Shaping a minibinder against a DUF2249 domain

A binder at this site had to cover exposed hydrocarbon while accommodating the charges around it. The target, a DUF2249 domain-containing protein from Pseudomonadota, presented a helix rich in alanine, glycine and phenylalanine beside a strand and loop bearing polar groups. All structures and effects on binding here were computed, and none was tested by experiment.

Target: MTTSSESDLYTTHVFDARGIARRFRHSAIFGALGALQAGEAMRFVNDHDPLPLLDQLRERFGKHIDIRYLQREPGNYVIDFVIV

Starting binder: SEEEERQLANILKFLRFLLRKGSITKFAKGMSDKEGKYLLRLLAKFARNNGEDELAEALAEAIEEVEEEEEEEEQ

Structure prediction before any mutation:
């Protein structure tokens, strides 16, 4: 198998957090991420920049998560949380 | 409400992926706090109401496993 050489290949699955009640967002996001394997990513969609969440993800996953902004505009944030 | 149903439907799309890979129990274990368990029950009910019976059953079974593990730890 010769296809493993590309470093930015990963599978993505959309998780749309917009409008989910704030009390449930943390649990749903961490539960979903905990079910992913290396090489898989959550494509997180949100209406606000989730800076506190990103801090928590870095604390929880450390080097095993790669956070990549795809879209960073008010009302439309798209971020890949890549499990490595 | 319609907005709530759309939100739950979006979560269910992600859960269909987890169902295919057999990871619903892992998802449920990551939601073991009180708010997470409530959301799990909402998702199971919503899946059943929308005819997603396999997903609803997997969620229900996963909830039972989380509750059984908590009872064992309390002993």
């Amino acid at each position: 198998m010769t296809t493993s050489s590309e470093s930015d290949l990963y599978t993505t699955h959309v998780f749309d957090a917009r409008g989910i009640a704030r009390r449930f967002r943390h649990s749903a996001i961490f539960g979903a991420l905990g079910a992913l394997q290396a090489g898989e990513a959550m494509r997180f969609v949100n209406d606000h920049d989730p800076l506190p969440l990103l801090d928590q993800l870095r604390e929880r996953f450390g080097k095993h998560i790669d956070i990549r902004y795809l879209q960073r505009e008010p009302g439309n944030y798209v971020i890949d949380f890549v499990i490595v | 409400s319609e907005e709530e149903e759309r939100q739950l439907a979006n979560i269910l799309k992600f859960l269909r992926f987890l169902l295919r890979k057999g990871s619903i129990t892992k998802f449920a274990k990551g939601m073991s706090d009180k708010e997470g368990k409530y959301l799990l029950r909402l998702l199971a009910k919503f899946a059943r109401n929308n005819g997603e019976d396999e997903l609803a059953e997997a969620l229900a079974e996963a909830i039972e496993e989380v509750e059984e593990e908590e009872e064992e730890e309390e002993q």

This helical, 75-residue binder was the first working design. Each trial mutated the working design and was compared with it.

Adding Gly30 to Thr and Gly36 to Thr was predicted to weaken binding. Thr30, in the binder's second helix, settled against target Gly31 and Gly34. In the third helix, Thr36 found no lasting partner, and nearby binder Asp33 lost its hydrogen bond to target Ser27, a possible cost.

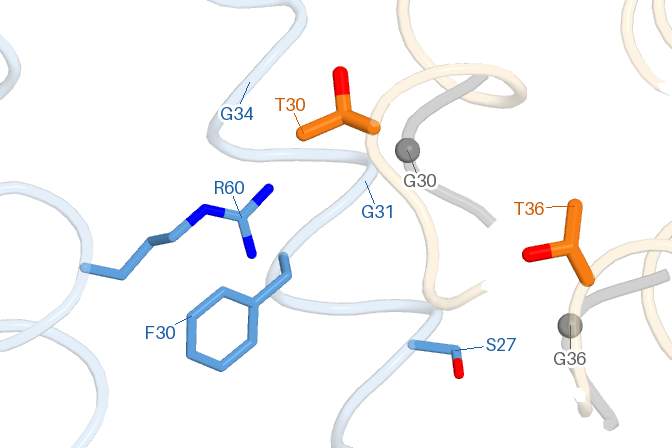
Gly30 to Thr and Gly36 to Thr near target Ser27, Gly31 and Gly34, with old side chains gray, new ones orange and target residues blue. Each close-up shows one of several predicted models, with close polar atoms joined by dashes; the text follows the consensus of the predictions, so the two can differ.

The next trial paired Leu18 to Lys with Lys26 to Val. Predicted affinity fell sharply, and no reliable complex emerged. Both original residues, in the first and second helices respectively, had rested against target Ala35. Placing a charge where leucine had covered that methyl group may have been costly.

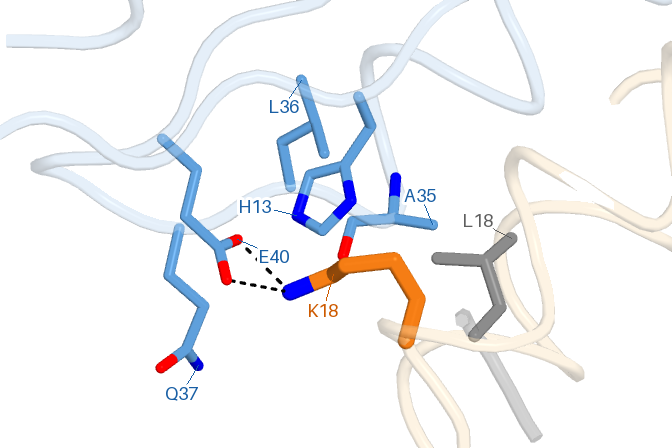
Leu18 to Lys near target Ala35, Leu36 and Glu40.

Against the target, the variant with Asn10 to Lys, Phe17 to Ile and Gly30 to Glu was predicted to perform far better. In the first helix, Asn10 had simply touched target Asp16, whereas Lys10 formed a salt bridge with it and hydrogen-bonded to the backbone of target Arg18. Glu30 paired with target Arg60, while Ile17 kept target His13 but released Leu36. The complementary charges plausibly helped, and this became the working design.

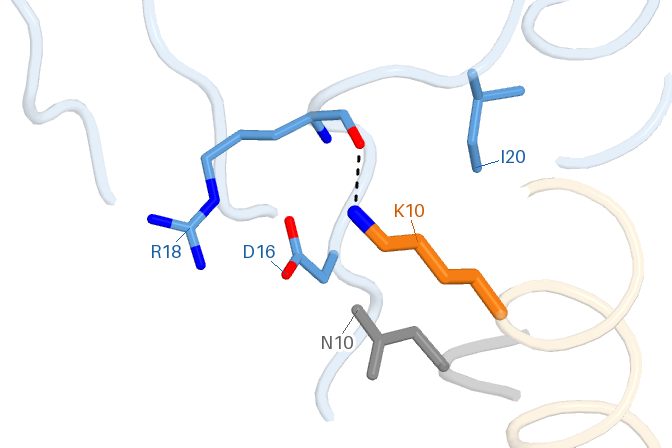
Asn10 to Lys beside target Asp16, Arg18 and Ile20.

Once Phe14 to Met and Leu18 to Gly were in the sequence, expected affinity was far lower, with no dependable placement of the binder. Phe14, in the first helix, had spanned target His13, Val14, Phe15, Ala32 and Leu36. Glycine removed the side chain covering target Ala35 and may also have loosened the helix.

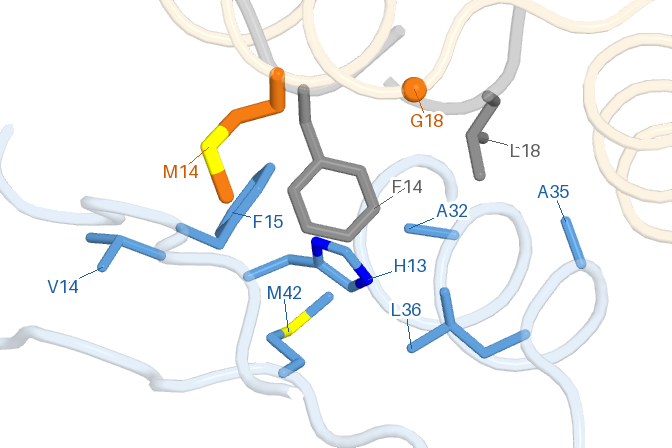
Phe14 to Met and Leu18 to Gly, laid onto the earlier pose, near target Phe15, Ala32 and Ala35.

Adding Phe14 to Tyr, Glu35 to Ser and Leu39 to Ile made predicted binding much weaker. Tyr14 traded target Leu36 for Met42, bringing a hydroxyl into largely nonpolar surroundings. In the third helix, Ile39 kept target Phe24 but lost Ala28, and Ser35, like the glutamate before it, only grazed the target.

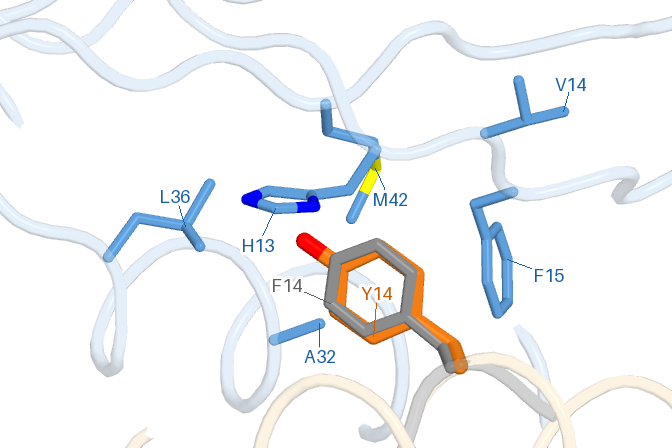
Phe14 to Tyr among target Phe15, Ala32, Leu36 and Met42.

Gln7 to Ile came with Ile17 to His, and computed affinity dropped steeply. Ile7, in the first helix, still met the target loop but could not reproduce glutamine's hydrogen bond to the backbone of target Ala21. His17 gained hydrogen bonds to target His13 and Glu40, which apparently did not compensate.

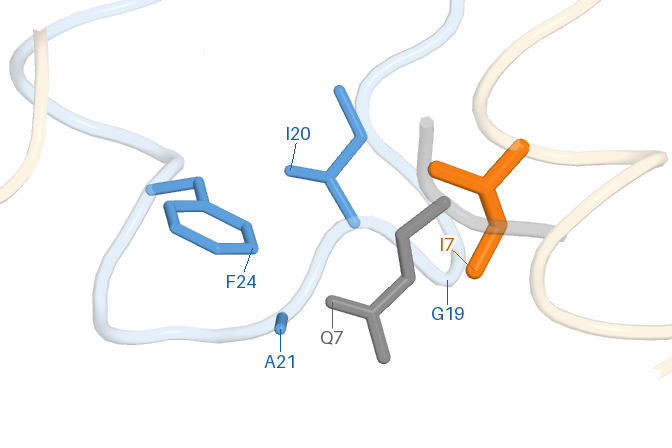
Gln7 to Ile beside target Gly19, Ile20 and Ala21.

The variant with Asn49 to Gln and Glu72 to Ala was predicted to perform on par with the working design. Neither position, in the third and fourth helices, engaged the target consistently before or after. The pair was not kept.

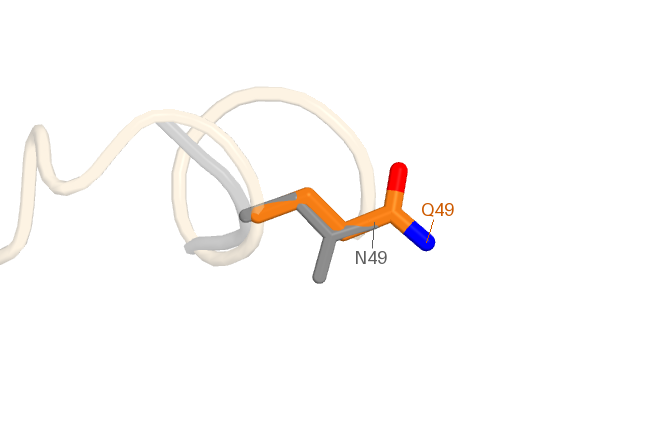
Asn49 to Gln, with no target residue close enough to draw.

With Ile11 to Leu and Phe14 to Trp in place, modeled affinity was far lower. Leu11 retained target Phe15 and Ala28, and Trp14 added target Met42 and a hydrogen bond to the backbone of target Val14. However, binder Glu4 left target Phe24 and binder Lys10 left target Ile20, suggesting that the new shapes displaced the first helix.

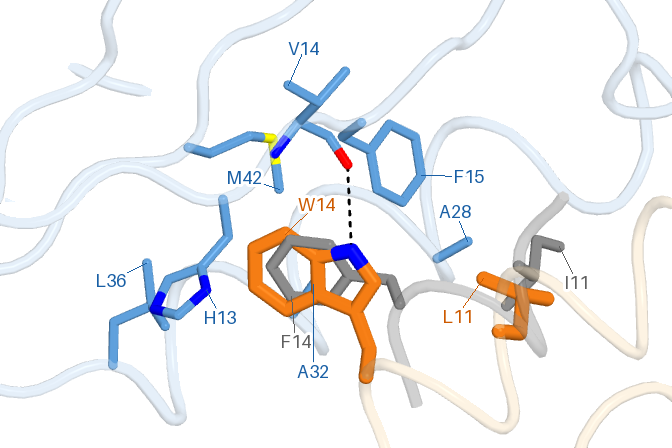
Ile11 to Leu and Phe14 to Trp near target Val14, Phe15, Ala28 and Met42.

Adding Lys26 to Asp and Tyr38 to Asp was predicted to tighten binding. Asp26 stayed against target Ala35, while Asp38, in the third helix, gave up tyrosine's contact with target Phe24. Binder Ser23 gained a hydrogen bond to the backbone of target Ala35, and binder Glu30 reached target Phe30, so the second helix may have seated better. Both mutations were carried forward.

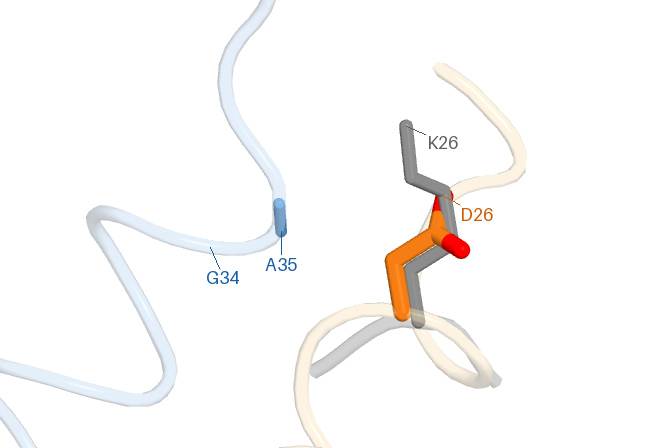
Lys26 to Asp beside target Gly34 and Ala35.

Glu4 to Gln, Gln7 to His and Glu30 to Ser were tried together, and predicted affinity was greatly lowered. The salt bridges from Glu4 to target Arg23 and from Glu30 to target Arg60 disappeared. His7 kept a hydrogen bond to the backbone of target Gly19 but lost that to Ala21. Any of these losses could have mattered.

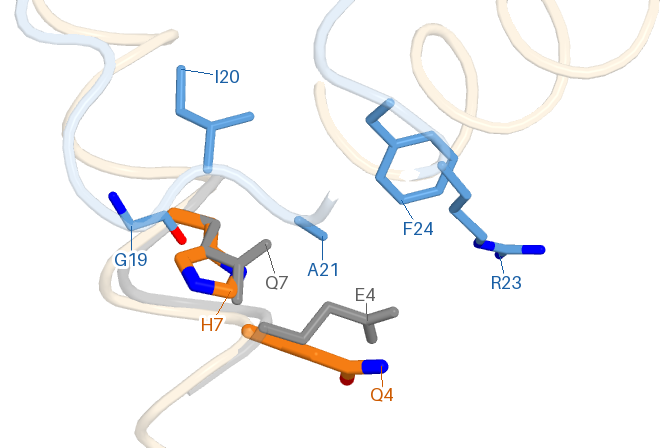
Glu4 to Gln and Gln7 to His near target Gly19, Ala21, Arg23 and Phe24.

The variant with Phe14 to Met, Ser23 to Arg and Glu71 to Ala performed better in prediction and became the working design. Binder Arg23, in the second helix, preserved serine's backbone hydrogen bond, adding another to target Gln37 and a salt bridge to target Glu40. Met14 held target His13, Phe15 and Ala32 but released Val14 and Leu36, and Ala71 stayed clear. Methionine's acceptance here cast suspicion on Gly18 in the earlier pairing.

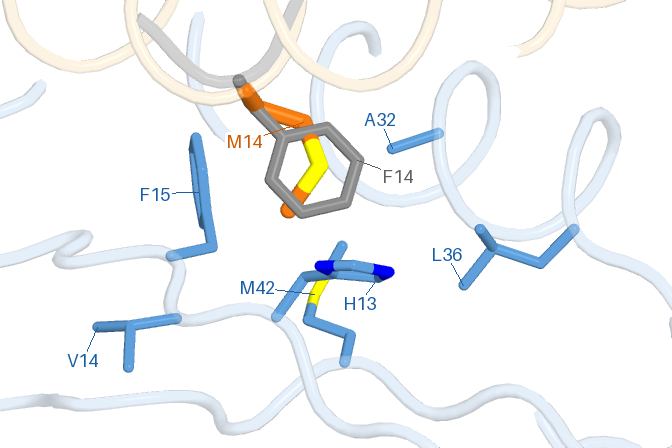
Phe14 to Met among target His13, Phe15 and Ala32.

Once Asp26 to Leu and Leu42 to Phe were introduced, expected affinity was lower. Leu26 touched target Ala35 just as aspartate had. Phe42, in the third helix, lost leucine's hold on target Phe24, perhaps because the rigid ring fitted less readily.

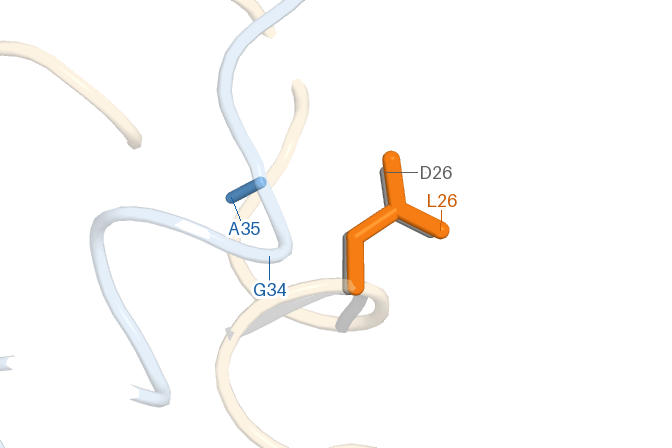
Asp26 to Leu beside target Gly34 and Ala35.

Adding Glu4 to Ile and Ile17 to Ala was predicted to weaken binding greatly. Ile4 still met target Phe24 but offered no charge to neighboring target Arg23. Ala17 scarcely reached target His13, and binder Met14 and Lys21 lost interactions with that histidine too, suggesting that isoleucine had supported the patch.

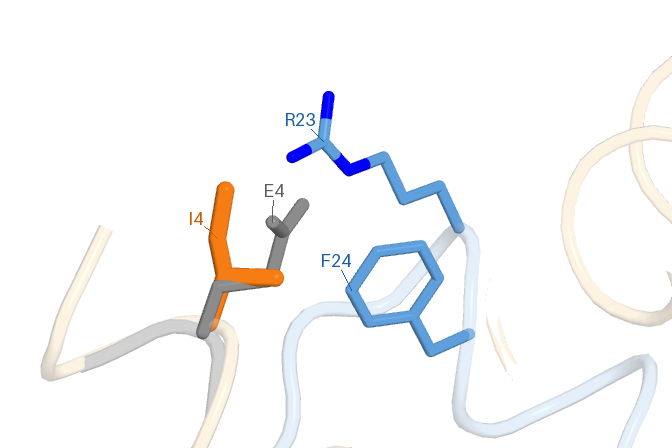
Glu4 to Ile near target Arg23 and Phe24.

Met31 to Ile was combined with Glu54 to Gly, and computed affinity rose. Ile31, in a binder loop, lay against target Ser27 as methionine had, while position 54, in the fourth helix, remained out of contact. Binder Gln7 regained a hydrogen bond to the backbone of target Gly19, but the contacts did not clearly explain the gain. Both mutations were kept.

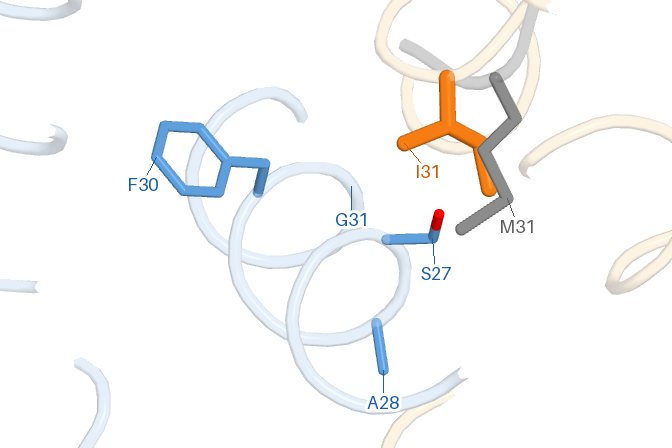
Met31 to Ile near target Ser27 and Ala28.

The variant with Gly36 to Ser and Leu39 to Ile was predicted to perform worse. Ser36 gained a hydrogen bond to target Ser27, but Ile39 lost target Ser27 and Ala28, retaining only Phe24. As before, isoleucine's branching near the backbone seemed to limit its reach.

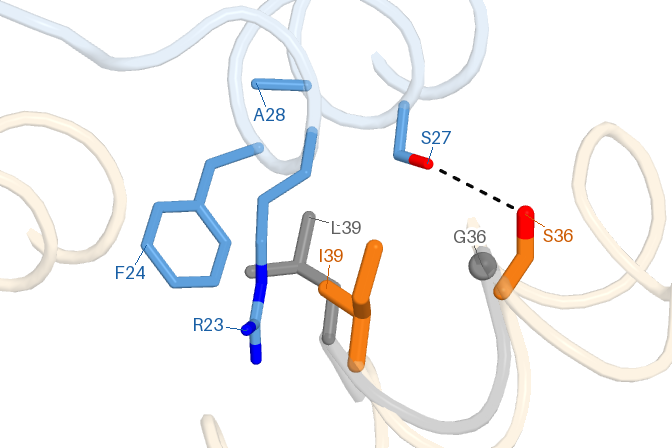
Gly36 to Ser and Leu39 to Ile near target Phe24, Ser27 and Ala28.

With Lys10 to Ile and Leu18 to Ile in the sequence, predicted affinity was far lower. Ile10 touched target Gly19 and Ile20 but forfeited the salt bridge to target Asp16 and the hydrogen bond to target Arg18, a likely cost. Ile18 kept target Ala35 and added Ala32, without rescuing the variant.

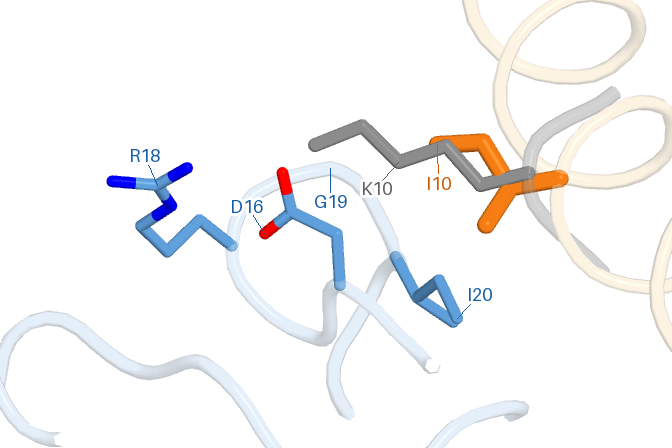
Lys10 to Ile beside target Asp16, Arg18, Gly19 and Ile20.

The best design was the one completed by Met31 to Ile and Glu54 to Gly. It had a confidently modeled interface and was predicted to bind far better than the start.

Final binder: SEEEERQLAKILKMLRILLRKGRITDFAKEISDKEGKDLLRLLAKFARNNGEDGLAEALAEAIEEVEEEEAEEEQ

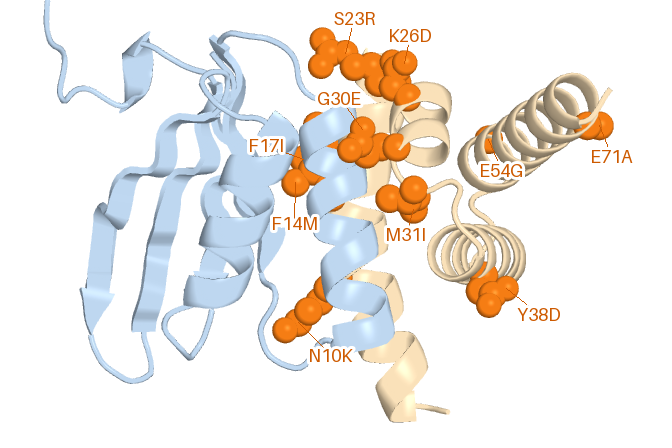
The final complex, with the target pale blue, the binder pale orange and side chains that differ from the start as orange spheres.

Because mutations always came in groups, individual preferences remained inferences. The predictions favored a nonpolar center of moderately sized side chains: binder Ile11 and Met14 against target Phe15, Ile17 against target His13, Leu18 against target Ala35, Phe27 over target Gly31 and Ala32, and Leu39 and Leu42 against target Phe24.

Around that center they favored matched charges, with binder Glu4 facing target Arg23, Lys10 facing target Asp16, Glu30 facing target Arg60, and Lys21 and Arg23 facing target Glu40. Binder Gln7 supplied hydrogen bonds to the target loop's backbone. The predictions disfavored variants that removed these polar partners, enlarged binder positions 14, 36 or 42, or replaced Leu18 or Leu39, even when a new hydrogen bond appeared.